# Minibinder substitutions against an Actinomycetes WXG domain protein

Target, a WXG domain-containing protein, possibly a single domain: MSGDPSFDQAAEVLSRIRRTTGDLGAVLAELESAVEPEVAGWPAAARARYREAKREWATALDRMPECLDRAAQAFREISSEDPKRGR

Starting minibinder, 65 residues: NPPSSPEEGAALAVAALLRVADKAVKYSRELLDIIEKYGSEEAKEIARYVKKILKKYEELNKMKQ

The two are predicted to dock like this:
Amino acid sequence: MSGDPSFDQAAEVLSRIRRTTGDLGAVLAELESAVEPEVAGWPAAARARYREAKREWATALDRMPECLDRAAQAFREISSEDPKRGR
Amino acid sequence: NPPSSPEEGAALAVAALLRVADKAVKYSRELLDIIEKYGSEEAKEIARYVKKILKKYEELNKMKQ
């Protein structure tokens, strides 16, 4: 047993978030390319809801690099300054 | 709220990531709802692909810290 199970789970979650963030960015670009030419033909209310949801989603996605950097830095500090804790 | 240890700092950073990931899932569901109602077959296929990505985020939320 190499360490605290809670810490190991946190490191795994960070890895999955990093991969999923890349996948979401790629899928969002595909979605925009497919949907934006169609949106003008949607009912106005649906178009407004789509743009609002997309804006909120883009805002959340913009914050993920900051959160990833902070988490990566925290794990880097654990790994590099605690040699006796690691194996 | 400063962390008292490197492990606590990492846990706090992951919690912040999980909150942002939860928002991304919430807004993705809203987008899927709209696209399934009004989108072409091509747009619906992409929306179904987004469901696969959302399952990954939902799994992250179930990990609980």

The site spans two long helical stretches of the target, roughly Val13 to Glu38 and Ala46 to Glu81, joined by a loop carrying Trp42 and Pro43. All structures and binding effects here are computed, not measured. Each mutant is compared with its parent, the best design so far.

## Binder helix 1 and its flanking loop

The first mutant carries Y38L. The starting binder has no reliably modelled placement on the target, so Tyr38 has no assignable contacts. Against this parent, predicted binding is judged worse. The mutant cannot be placed either, leaving the loss unexplained.

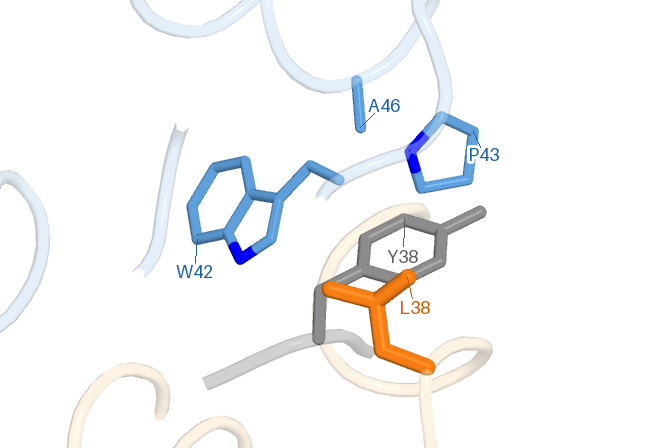
Y38L near target Trp42, Pro43 and Ala46, with the old side chain gray, the new one orange and target residues blue. Dashes in these pictures mark polar contacts in a single prediction; the description keeps to bonds found in a majority of the models.

E7G removes an acidic side chain, its partners also unknown, early in helix 1. After this substitution, the binder is expected to bind as before. Its placement stays uncertain.

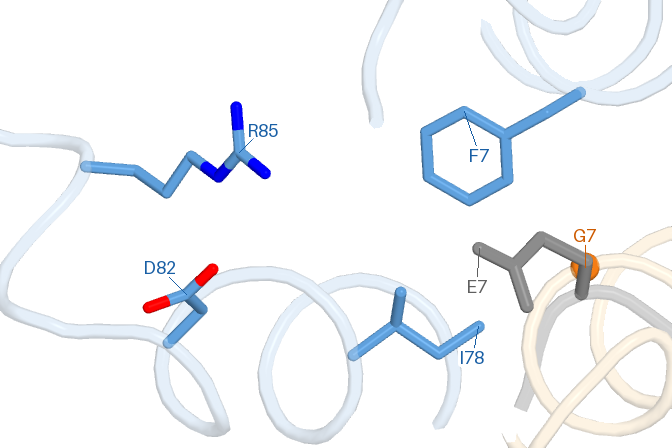
E7G with target Phe7, Ile78, Asp82 and Arg85.

A10D puts a charge in place of a methyl group one turn along. When it is applied, predicted binding should persist about unchanged. There are still no dependable contacts to interpret.

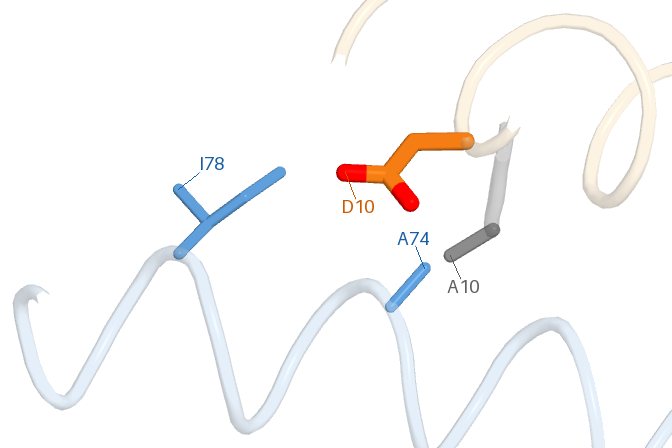
A10D with target Ala74 and Ile78, the old binder superimposed on the new pose.

A13V enlarges another alanine of the unplaced parent. There is reason to expect that binding is neither stronger nor weaker. The added bulk does not settle the binder's position.

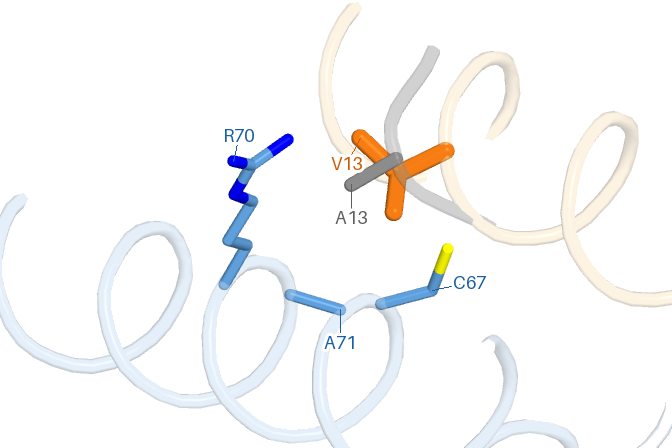
A13V with target Cys67, Arg70 and Ala71.

L31I moves a side-chain branch closer to the backbone, again with no known prior contacts. With it applied, predicted binding is greatly enhanced, and this mutant becomes the parent. The binder now docks in a defined way, with Ile31 against target Tyr50, Ala53 and Lys54. Since the two residues are equal in size, shape probably makes the difference.

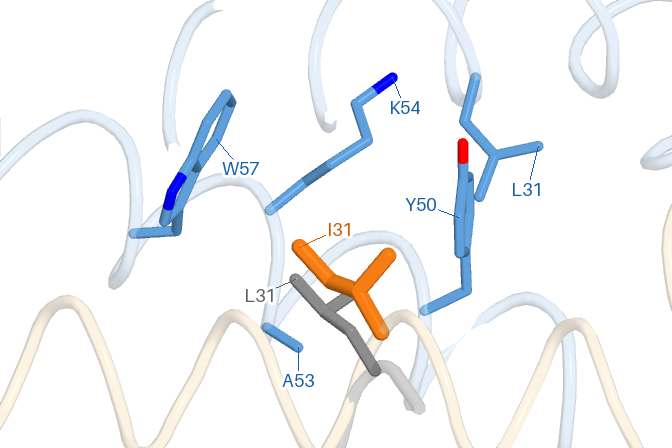
L31I with target Tyr50, Ala53, Lys54 and Trp57.

P6I replaces a proline that rests on target Ile78 and Glu81. Predicted binding moves in neither direction. Ile6 keeps both partners and adds target Glu77. Elsewhere, binder Ile46 gains target Glu30 while binder Ile31 loses target Lys54, perhaps an even trade.

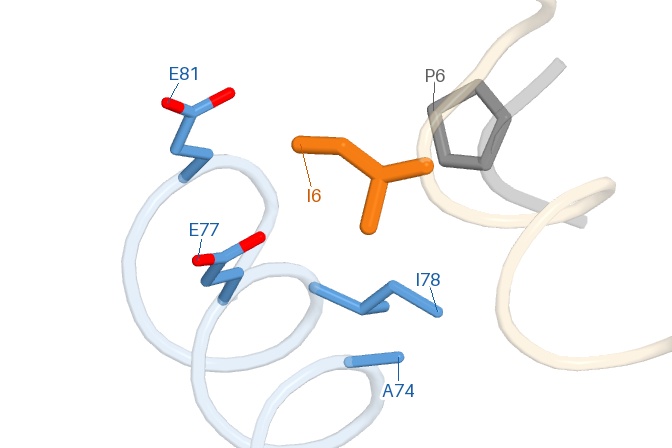
P6I with target Glu77, Ile78 and Glu81.

E7L and L17D come together. Binder Glu7 only grazes target Ile78 and Arg85, whereas Leu17 nestles against target Ile17, Cys67 and Leu68. Against the parent, predicted binding is judged far worse, and the defined placement is lost. Burying a carboxylate in that nonpolar patch is the likeliest cause, though neither substitution is tested alone.

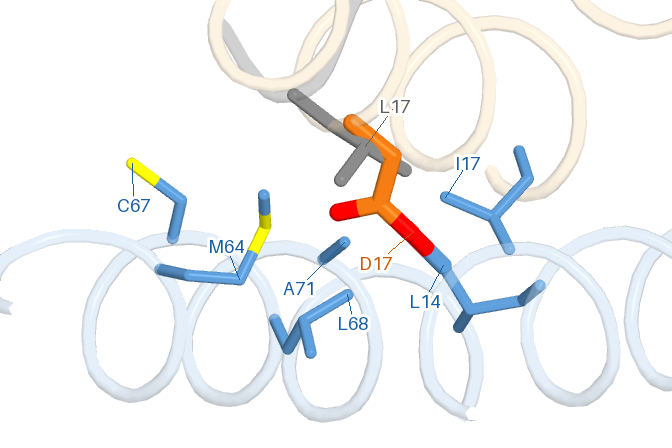
L17D with target Ile17, Met64, Cys67 and Leu68.

P6A with E7G trims the proline lying on target Ile78 and Glu81, along with its lightly engaged neighbor. After both changes, the binder is predicted to bind more loosely. Ala6 and Gly7 retain only target Ile78. Thinner packing or a more flexible helix may be responsible; the earlier neutral E7G result came from an unplaced parent and cannot apportion the blame.

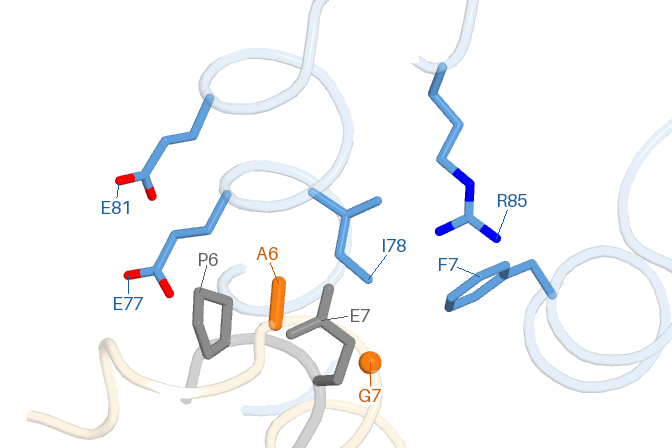
P6A and E7G with target Ile78, Glu81 and Arg85.

L17V shortens the leucine facing target Ile17, Cys67 and Leu68, while G39M replaces a loop glycine that skims target Glu38 and Trp42. When both are applied, predicted binding should weaken. Val17 keeps its partners and adds target Leu14, but hydrogen bonds vanish from binder Tyr38 to target Trp42 and from binder Ser40 to target Glu38. This suggests a disturbed loop, although valine may contribute.

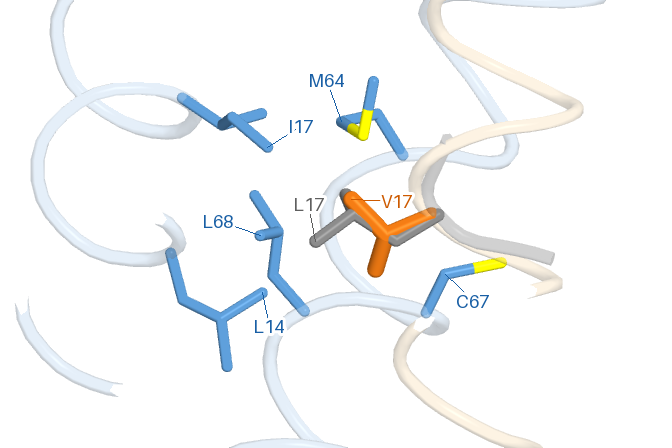
L17V with target Leu14, Ile17, Cys67 and Leu68.

## Around target Leu24 to Val35, and the binder's N-terminus

V50G removes a helix 2 side chain that lies against target Val27 and Leu28. There is reason to expect stronger binding, and the substitution is carried forward. Gly50 only brushes target Leu24 and Val27, but binder Ala24 now meets target Trp57. Binder Ser28 exchanges its hydrogen bond to that tryptophan for packing against it and target Leu24. Less bulk may let helix 1 settle closer.

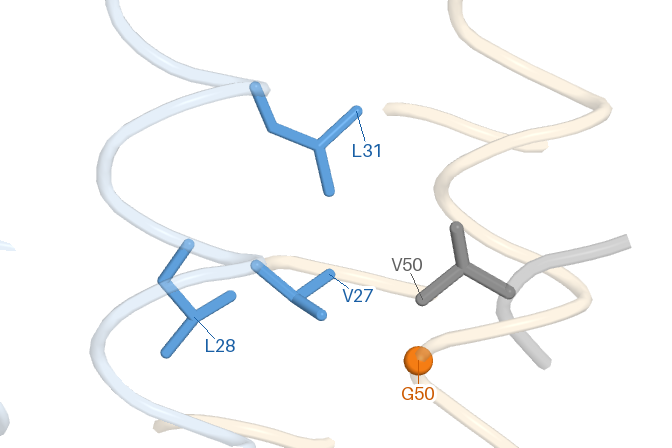
V50G with target Val27, Leu28 and Leu31.

A47G removes a methyl group at the edge of target Leu31. With it applied, binding is predicted to be maintained. Gly47 makes the same marginal contact, so the methyl probably matters little.

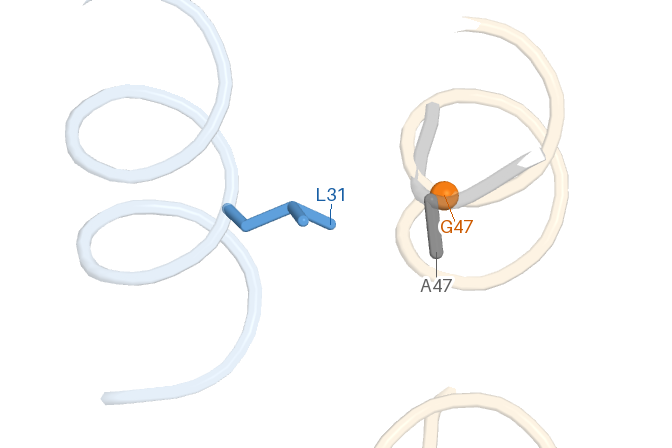
A47G with target Leu31.

I35T is paired with L54F. Binder Ile35 sits on target Leu31, Val35 and Tyr50, and Leu54 just reaches target Leu24. The predicted direction for binding is downward. Thr35 loses target Tyr50, Phe54 finds no stable partner, and the packing gained with V50G disappears. A smaller, polar residue on a hydrophobic patch and a poorly accommodated ring are both plausible causes.

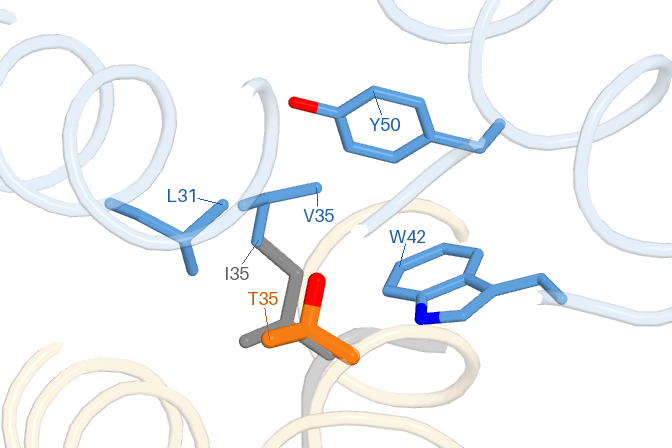
I35T with target Leu31, Val35, Trp42 and Tyr50.

S4N alters a loop serine with no lasting target contact. Against the parent, predicted binding is judged equivalent. Asn4 is equally unengaged, as suits a position outside the interface.

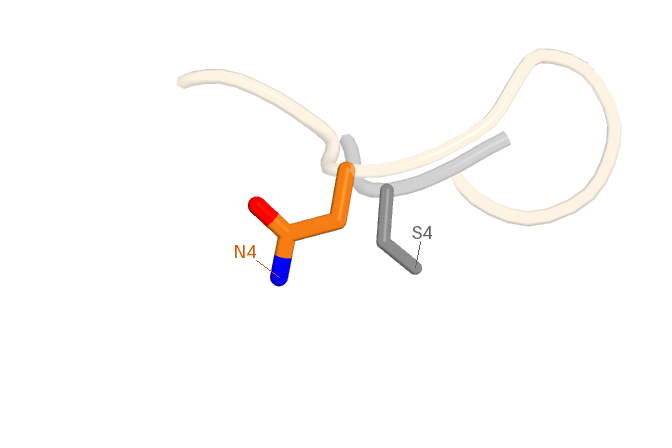
S4N, with no target residue near enough to draw.

## Around target Val13 to Gly25 and Trp57 to Met64

A21G and K56R change residues in glancing contact with target Met64 and Thr20, respectively. After this pair, the binder is expected to bind less tightly. Arg56 adds a faint contact with target Asp23, but binder Ala24 and Ser28 stop packing against target Trp57, and binder Ile31 loses target Leu28. Glycine may loosen helix 1, though its effect cannot be separated from arginine's.

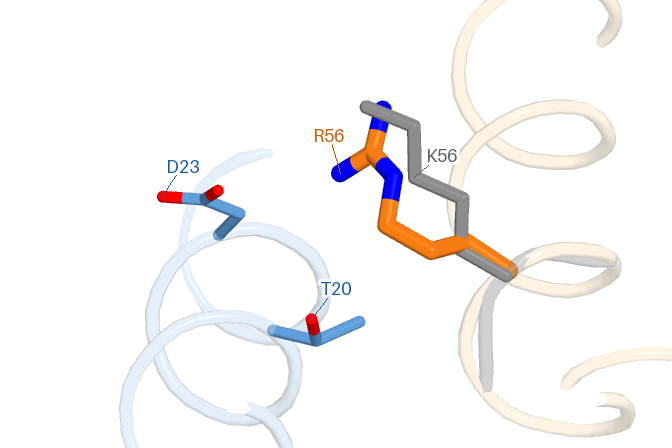
K56R with target Thr20 and Asp23.

I53Y is combined with Y57S. Binder Ile53 touches target Asp23 and Leu24, while Tyr57 covers target Ile17, Thr20, Thr21 and Leu24 and hydrogen-bonds to Thr21. When both are applied, the modelled association should weaken. Tyr53 adds target Val27, but Ser57 scarcely reaches target Thr20, and packing on target Trp57 and Leu28 thins again. Losing the large side chain at binder position 57 probably outweighs the new contact.

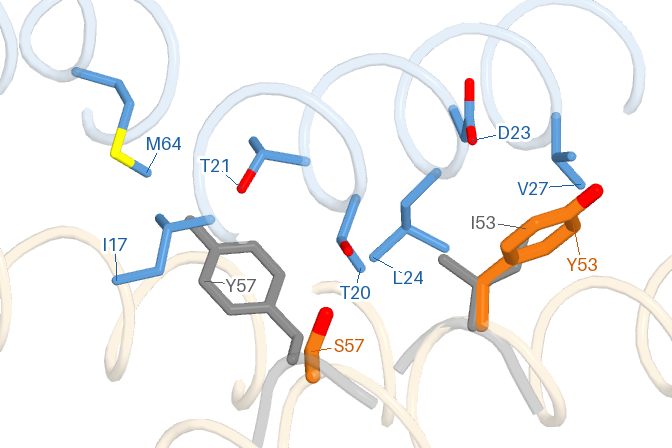
I53Y and Y57S with target Ile17, Thr20, Thr21, Asp23, Leu24 and Val27.

A24Y enlarges the alanine on target Trp57, and Y57L replaces the tyrosine bonded to target Thr21. There is reason to expect that the pair strengthens binding, and both enter the parent. Tyr24 contacts target Thr21, Leu24, Trp57, Ala60 and Leu61, and hydrogen-bonds to the backbone of target Thr21 and Gly25. Leu57 keeps target Ile17 and Thr20. The new ring appears to bridge both target helices while leucine preserves packing that serine could not, but the credit belongs to the pair.

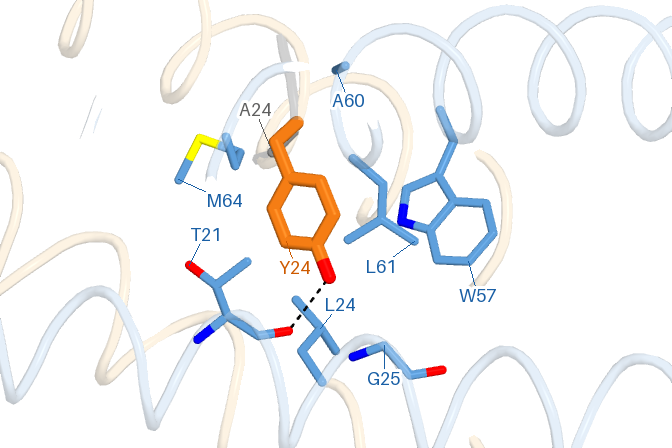
A24Y with target Thr21, Leu24, Gly25, Trp57, Ala60 and Leu61.

L60E and K64L change a leucine on target Arg16 and Ile17 and a lysine on target Val13, Leu14 and Ile17. With both applied, predicted binding is enhanced, and both are kept. Glu60 forms a salt bridge with target Arg16 and a hydrogen bond to target Thr20, while Leu64 retains the lysine's nonpolar partners. Each seems better matched to its surroundings, though their separate contributions are unknown.

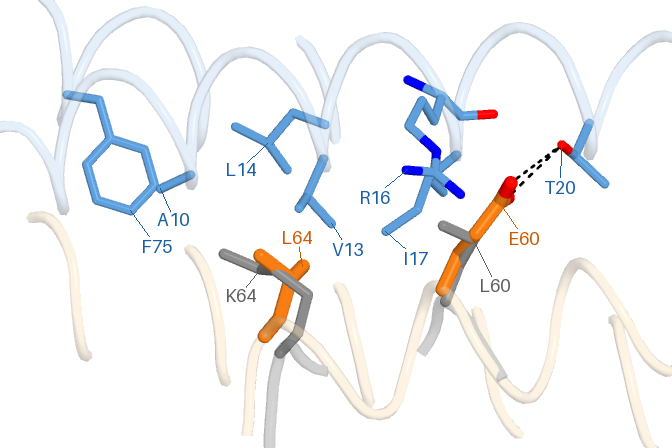
L60E and K64L with target Val13, Leu14, Arg16, Ile17 and Thr20.

## The whole interface

The best design carries A24Y, L31I, V50G, Y57L, L60E and K64L, and is predicted to bind far better than the start.

Its sequence: NPPSSPEEGAALAVAALLRVADKYVKYSREILDIIEKYGSEEAKEIARYGKKILKKLEEENKMLQ

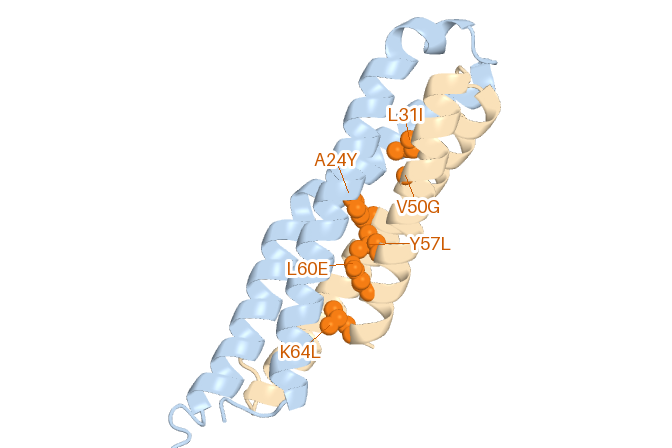
The final complex, with the target pale blue, the binder pale orange and side chains that differ from the start as orange spheres.

The predictions favor a long nonpolar face on binder helix 1. Isoleucine at position 31, against target Tyr50, Ala53 and Lys54, has the clearest individual support. Binder Leu17 and Ile35 cover hydrophobic patches on either side, Tyr24 spans the two target helices, and Tyr38 meets the target loop at Trp42.

On helix 2, they favor glycine over valine at position 50 and, on evidence from paired substitutions, leucines at 57 and 64 with a glutamate at 60 opposite target Arg16.

The predictions disfavor leucine at binder positions 31 and 38. Paired substitutions also argue against a charge at 17, small polar residues at 35 or 57, a bulky replacement for loop Gly39, and trimming positions 6 and 21. Glycine is no general remedy: its predicted benefit appears only at position 50.